# Design review: a minibinder against a VbhA domain antitoxin

The target is a bacterial antitoxin VbhA domain-containing protein.

Target sequence: MAGKKKTPEADQAVIGKVENKFSKEQLIASSRFQGRRDIIEALLEDGELYTVKAVEEKISSYMKGKVK

The binder is an 82-residue minibinder with this starting sequence: SVTVDEIIRLIERRIRRAKRRGEPTVYYIAHLRLVKKYAPLLGPGEEMTEEEFMRRLRRAAPGLGYPVESMRPLLKRLLAEQ

Co-folded model of the target and the binder:
């Protein structure tokens, strides 16, 4: 007796919103982060990909943790 | 006076402390990476004043104005806690 081997319909149905990921270079070049390029350069690693949301959260966390 | 390696060690200690307390680490990790990235230009092994460290860092990373200047209050706090 062989079981079913196809991808379940429920897995396909629960595919939600996919957020695009961008390289550090793409994010620095974008107009969205134009005034914050030096912070982006310090926060992000070369060779990793980030969503816009992740970058915004990193900037917010950096600013909240800043030593005065 | 401080050395670059001492600064790195102090930041690493702050990161460990923040992790133990469940506090954010993004600020400290960013500055650790900044110092490590430019360490070869900051006089490895040399003792220097806070002012000299900042002058060298500004020269080494001229495009990173905000993060570089943010290093000064961090350095003051790290040294005060020794």
């Amino acid at each position: 007796m062989a079981g079913k081997k196809k991808t379940p319909e429920a897995d396909q149905a629960v595919i939600g919103k996919v957020e695009n990921k961008f390289s550090k270079e793409q994010l620095i070049a974008s107009s969205r982060f134009q005034g914050r390029r030096d912070i982006i350069e310090a926060l992000l690693e070369d060779g990793e990909l980030y969503t816009v949301k992740a970058v915004e959260e990193k900037i917010s966390s950096y600013m909240k943790g800043k030593v005065k | 006076s401080v050395t670059v390696d001492e600064i790195i060690r102090l930041i690493e200690r702050r990161i460990r402390r923040a992790k133990r307390r469940g506090e954010p680490t993004v600020y400290y990790i960013a500055h650790l990476r900044l110092v490590k990235k430019y360490a070869p230009l900051l006089g490895p092994g040399e003792e220097m004043t806070e002012e000299e460290f900042m002058r060298r860092l500004r020269r080494a990373a001229p495009g990173l104005g905000y993060p570089v200047e943010s290093m000064r209050p961090l350095l003051k706090r790290l040294l005060a806690e020794q």

The site has two neighbouring parts. One is an acidic stretch, where target Asp38, Glu41 and Glu45 lie among the nonpolar Ile39, Ala42 and Leu43. The other is the target's last helix, carrying Ser61 and Tyr62, and the tail that follows through Lys66 and Val67. The binder faces them mainly with its second and fourth helices.

All structures and binding outcomes here are computed predictions, and none has been measured. Each design adds one mutation to the incumbent, the best design so far.

## Design 1: G63K

The binder with G63K is predicted to be a far weaker hit than the starting design, which remains the incumbent. Binder Gly63 sits in a loop and only grazes target Asp38, yet with lysine the complex cannot be modelled reliably. So small a contact does not explain the loss; the loop may need a backbone shape that glycine adopts easily.

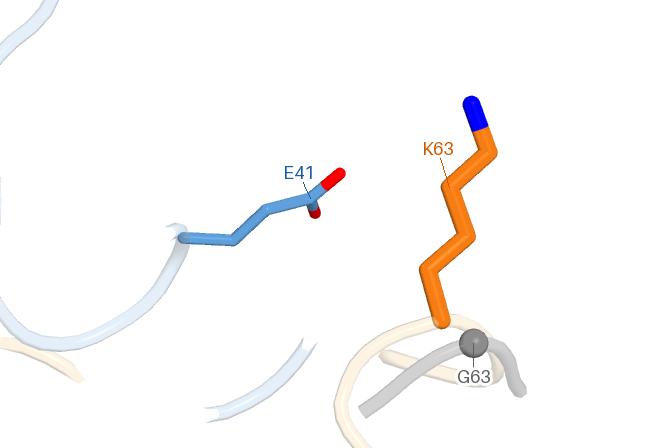
G63K near target Glu41, with the old side chain in gray, the new one in orange and the target in blue. These views use one predicted model apiece and draw its polar contacts as dashes; the text counts only contacts that most of the models share.

## Design 2: Y66R

Y66R seems to help predicted binding and is carried forward. In the binder's fourth helix, Tyr66 lies against target Ile39, Tyr62, Met63 and Lys66. Arginine keeps the Ile39 contact and a backbone hydrogen bond to target Asp38, and trades the rest for a salt bridge with Asp38 and a hydrogen bond to the backbone of target Gly35. Charge pairing apparently suits this acidic edge better than broad aromatic packing.

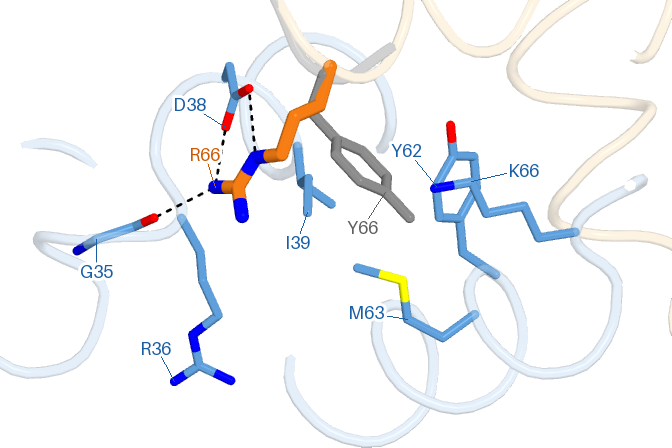
Y66R with target Gly35, Asp38, Ile39, Tyr62, Met63 and Lys66.

## Design 3: H31Y

With H31Y introduced, predicted affinity falls sharply, and the incumbent stays. His31, in the binder's second helix, both touches and hydrogen-bonds to target Tyr62. The tyrosine variant has no dependable binding pose, perhaps because its larger ring cannot fit where histidine makes that bond.

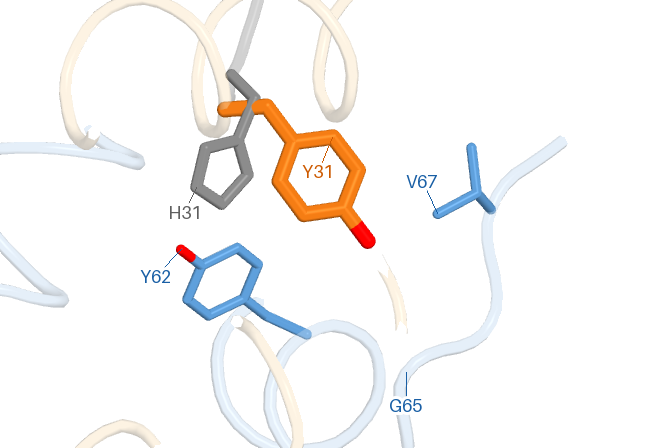
H31Y with target Tyr62, Gly65 and Val67.

## Design 4: R66I

The affinity predicted for R66I trails far behind the incumbent's, so arginine stays. Binder Ile66 retains the backbone hydrogen bond to target Asp38 and the packing against Asp38 and Ile39, but loses the salt bridge and the bond to target Gly35. A new hydrogen bond from binder Ser70 to target Tyr62 does not compensate. This suggests that arginine's value lies in its charged tip.

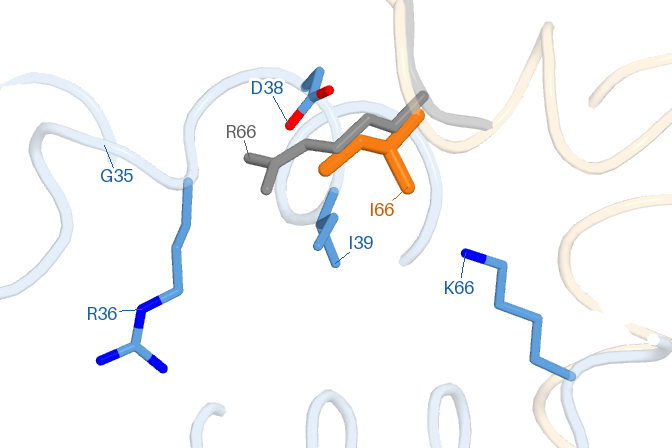
R66I with target Gly35, Arg36, Asp38 and Ile39.

## Design 5: Y27R

The binder with Y27R is a much weaker predicted hit and is set aside. From the second helix, binder Tyr27 spans target Tyr62, Gly65, Lys66 and Val67. With arginine, the binder's placement becomes uncertain. A flexible, charged chain is probably a poor substitute for a flat ring where the target's helix meets its tail.

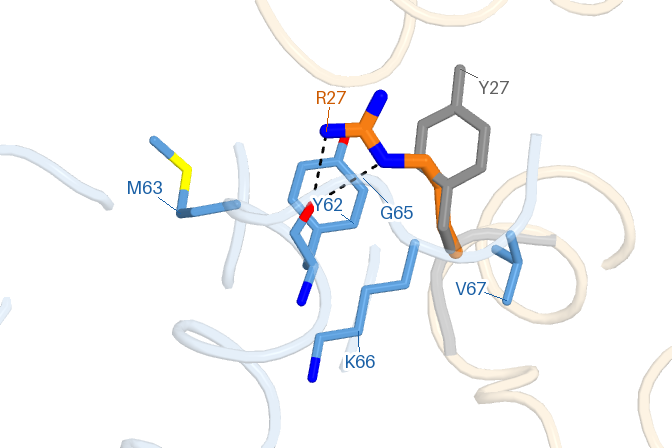
Y27R with target Tyr62, Gly65, Lys66 and Val67.

## Design 6: S70N

S70N appears to improve modelled binding and joins the incumbent. Ser70, in the binder's fourth helix, scarcely reaches target Tyr62 and Lys66. The longer asparagine hydrogen-bonds to the first and rests against the second, while binder Pro67 gains contact with target Ile39. The extra reach plausibly brings a polar group within comfortable bonding distance of the tyrosine.

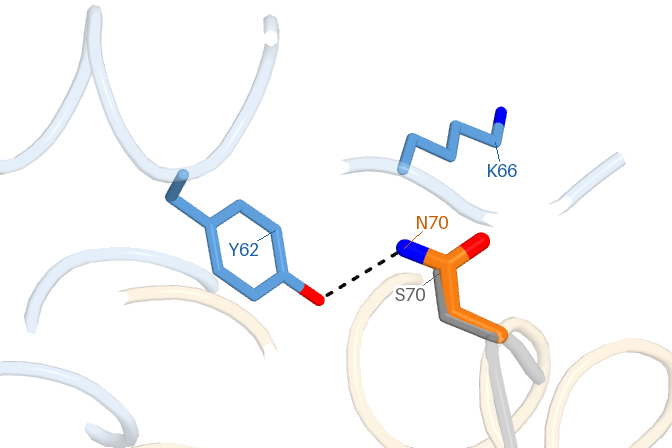
S70N with target Tyr62 and Lys66.

## Design 7: P67L

With P67L introduced, computed affinity drops steeply, and proline is kept. Binder Pro67, in the fourth helix, nestles against target Asp38, Ile39 and Ala42. Leucine makes a backbone hydrogen bond to Asp38 but packs against target Tyr62 instead. It seems too large for the patch that proline covers.

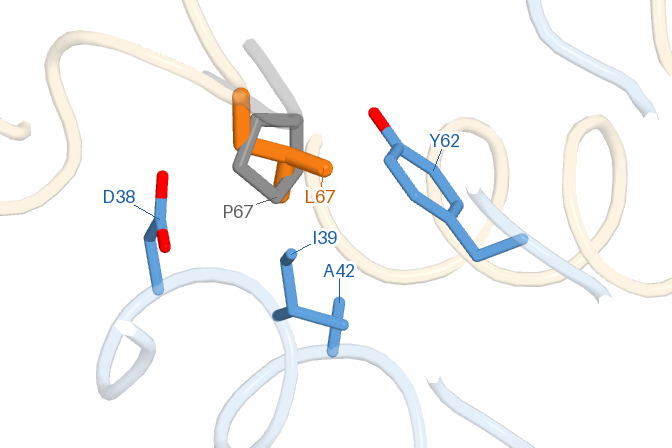
P67L with target Asp38, Ile39, Ala42 and Tyr62.

## Design 8: L64A

The expected affinity with L64A trails that of the incumbent, which stands. Binder Leu64 reaches from a loop to target Glu41, whereas alanine only skims Glu41 and Asp38. Binder Arg33 also loses hydrogen bonds to the backbone of target Ala42 and Leu44, so leucine's bulk may help seat the binder along the acidic stretch.

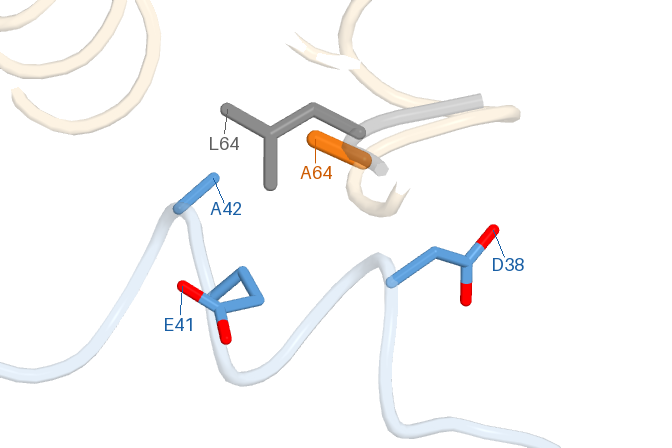
L64A with target Asp38, Glu41 and Ala42.

## Design 9: P24N

The binder with P24N is a stronger predicted hit and becomes the incumbent. Pro24, in the loop before the binder's second helix, hardly meets target Ser61. Asparagine packs against that serine and hydrogen-bonds to its backbone. The gain likely comes from this added polar attachment, since proline has no hydrogen-bond donor to offer.

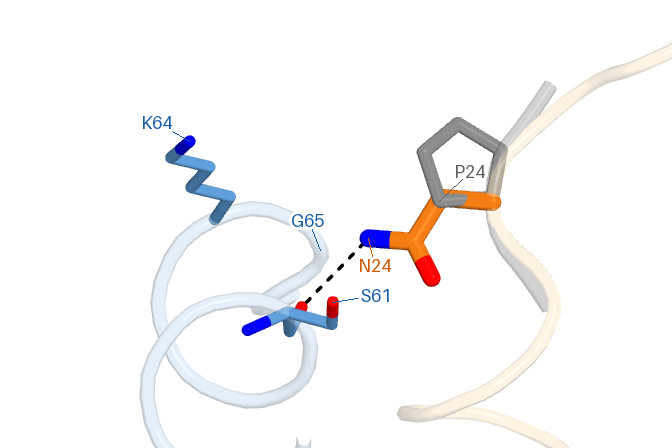
P24N with target Ser61, Lys64 and Gly65.

## Design 10: Y27L

Y27L seems to hurt predicted binding badly and is dropped. Without binder Tyr27 lying across target Tyr62 and the tail, there is again no reliable pose. Since leucine fails as arginine does, nonpolar character alone looks insufficient, and the ring's breadth and shape probably matter.

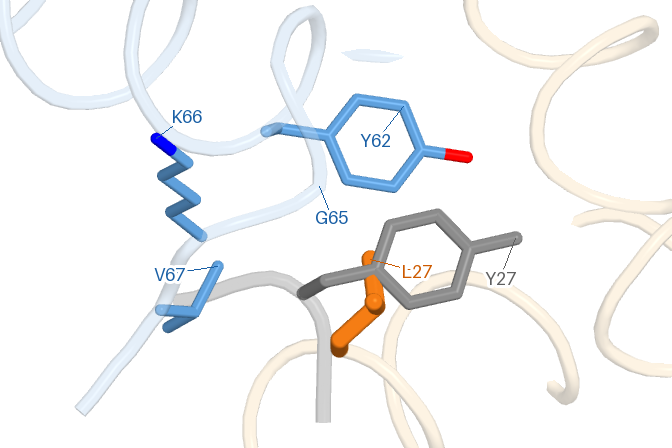
Y27L with target Tyr62, Gly65, Lys66 and Val67.

## Design 11: L74Q

With L74Q introduced, modelled affinity falls, and the incumbent is unchanged. Leu74, in the binder's fourth helix, merely brushes target Val67, and glutamine makes no lasting contact. Binder Tyr27 and Arg77 both lose their hold on that valine, although binder Asn70 gains contact with target Lys66. Leucine may therefore support the neighbours that hold the tail.

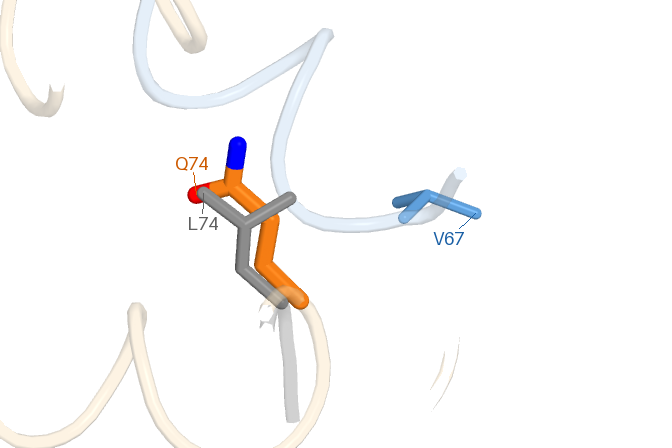
L74Q with target Val67.

## Design 12: L74P

The affinity computed for L74P lies far below the incumbent's, so leucine stays. Binder Pro74 does pack against target Val67, but binder Arg77 loses that contact, Asn24 loses its packing against target Ser61, and binder Lys37 loses its salt bridge with target Glu41. Such scattered losses suggest that a proline next to binder Pro73 distorts the helix.

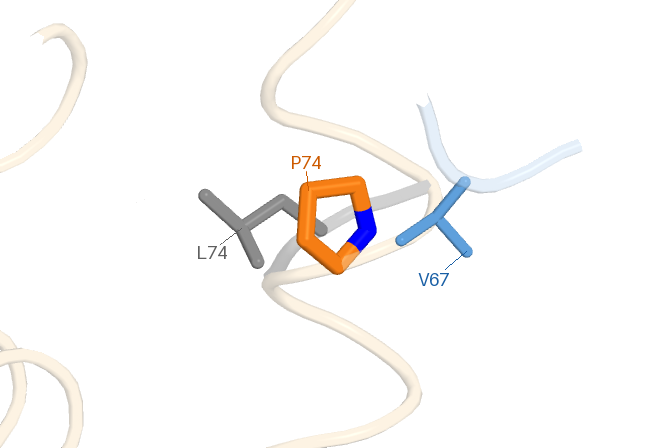
L74P with target Val67.

## Design 13: K37R

The binder with K37R is predicted to be a comparable hit to the incumbent and does not replace it. At this position in the binder's second helix, lysine and arginine both form a salt bridge with target Glu41 while sitting near the like charge of target Lys24. An added hydrogen bond from binder Arg33 to the backbone of target Leu43 brings no evident benefit.

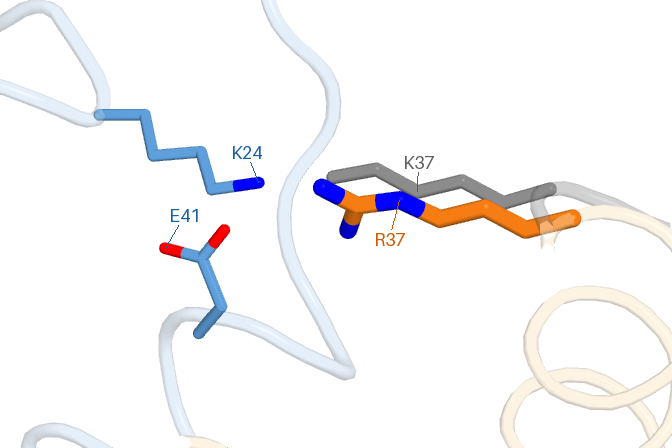
K37R with target Lys24 and Glu41.

## Design 14: K37E

K37E appears to damage modelled binding severely and is discarded. Binder Glu37 loses the salt bridge with target Glu41 and finds no stable partner. The binder shifts, giving up packing against target Ser61, Glu45 and Asp38. Repulsion between the new carboxylate and the acidic stretch is a likely cause.

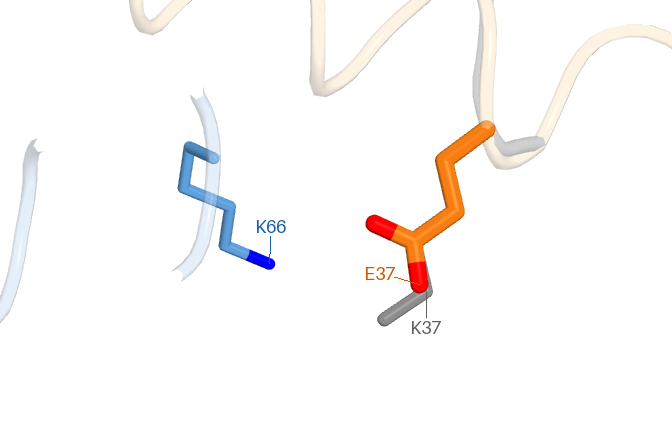
K37E with target Lys66, the old binder superimposed on the new pose.

## Design 15: R33K

With R33K introduced, predicted affinity holds steady, and the incumbent remains. Its Arg33, in the second helix, simply rests against target Glu45. Lysine adds a salt bridge there and a hydrogen bond to the backbone of target Leu43, while binder Lys37 loses its bridge to target Glu41. These changes may cancel, or each may count for little.

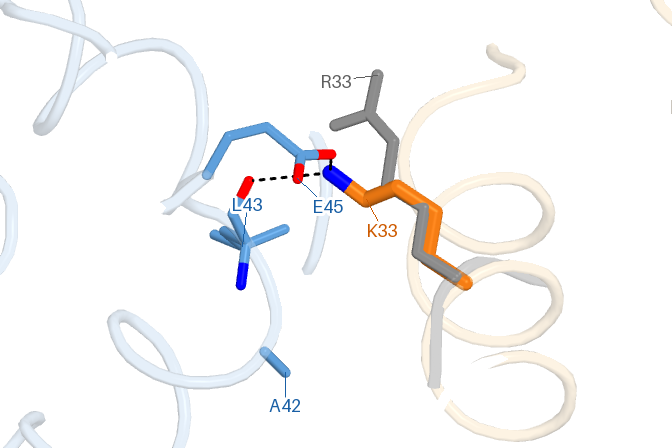
R33K with target Ala42, Leu43 and Glu45.

## Design 16: P67V

The affinity predicted for P67V falls short of the incumbent's, and proline stays. The binder's new valine still covers target Ile39 and Ala42 but loses Asp38, and binder Arg33 comes off target Glu45. Valine costs less than leucine, consistent with a spot that prefers a compact side chain.

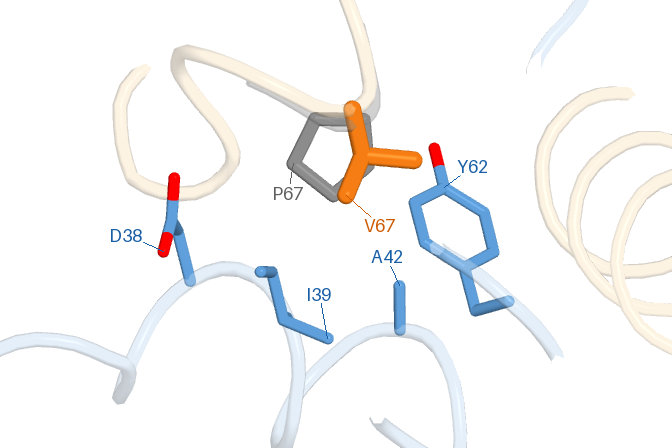
P67V with target Asp38, Ile39, Ala42 and Tyr62.

## Design 17: P73D

The binder with P73D is a weaker predicted hit and is not kept. Pro73, in the binder's fourth helix, sits against target Val67. Aspartate makes no consistent contact, and binder Tyr27 loses the same valine. A charged group is presumably a poor partner for this nonpolar side chain.

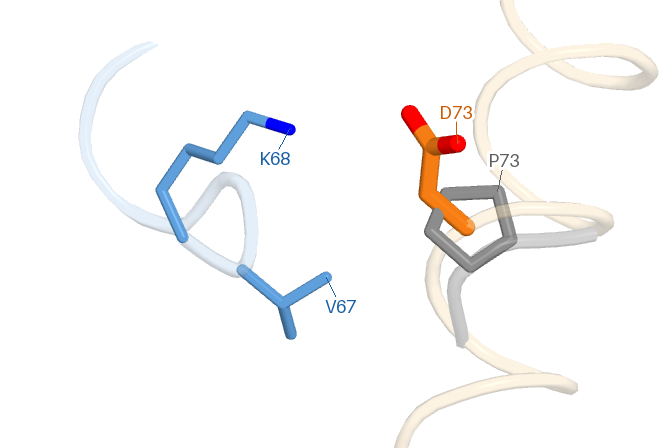
P73D with target Val67 and Lys68.

## Design 18: R33Q

R33Q seems not to matter for predicted binding, and arginine is retained. Binder Gln33 swaps packing against target Glu45 for glancing contact with Ala42, Leu43 and Glu45, and the bridge from binder Lys37 to target Glu41 again disappears. Neither interaction looks essential, which supports reading K37E as repulsion more than as a lost salt bridge.

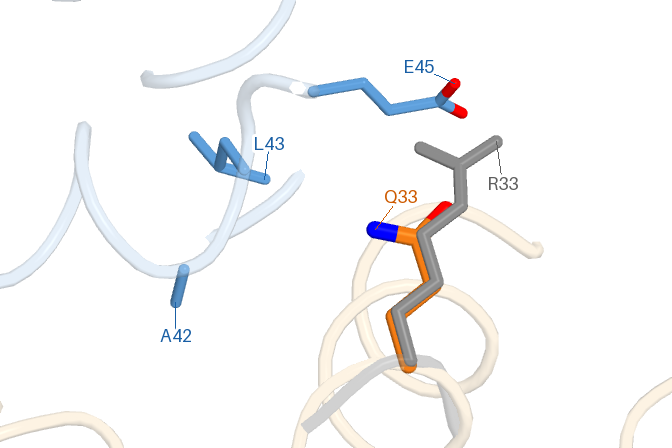
R33Q with target Ala42, Leu43 and Glu45.

## Design 19: N70M

With N70M introduced, expected affinity falls, and asparagine stays. Binder Met70 touches target Tyr62, Met63 and Lys66 but gives up the hydrogen bond to Tyr62. A well-placed polar bond appears to be worth more here than wider nonpolar contact.

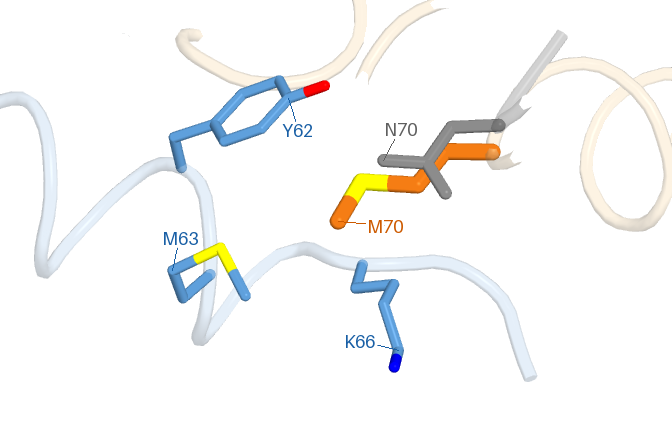
N70M with target Tyr62, Met63 and Lys66.

## The resulting design: P24N, Y66R and S70N

The best design carries P24N, Y66R and S70N. It is predicted to bind far better than the starting design, and its interface is modelled with confidence.

Final sequence: SVTVDEIIRLIERRIRRAKRRGENTVYYIAHLRLVKKYAPLLGPGEEMTEEEFMRRLRRAAPGLGRPVENMRPLLKRLLAEQ

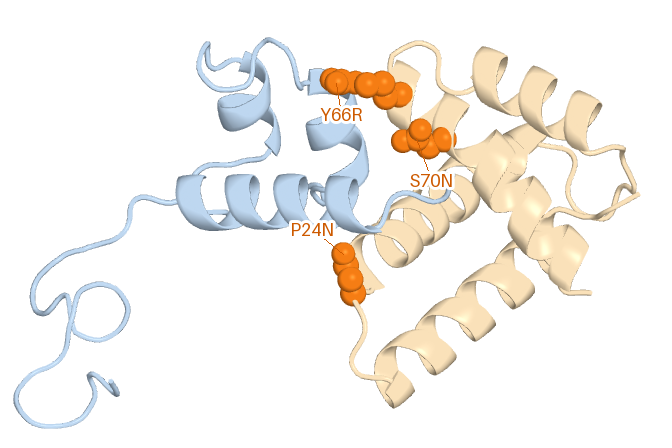
The whole final complex, with the target in pale blue, the binder in pale orange and the side chains that differ from the start as orange spheres.

## What this target wants from a binder

Around target Tyr62 and the tail, the predictions favor a broad ring at binder position 27 and hydrogen-bonding partners of modest size, His31 and Asn70. Binder Val26 and Ala30 also cover that tyrosine but are untested. Binder Asn24 adds a bond to the backbone of target Ser61, while the binder's nonpolar Pro73 and Leu74 appear to maintain the packing around target Val67.

Along the acidic stretch, the predictions favor binder Arg66 paired with target Asp38, the compact binder Pro67 against target Ile39 and Ala42, and the bulk of binder Leu64 beside target Glu41. Binder position 37 accepts lysine or arginine, and position 33 accepts arginine, lysine or glutamine.

In the binder, they disfavor a negative charge at 37 or 73, larger side chains at 31, 63 or 67, loss of the ring at 27, and glutamine or proline at 74. They also argue against exchanging the polar bonds at 66 and 70 for nonpolar packing.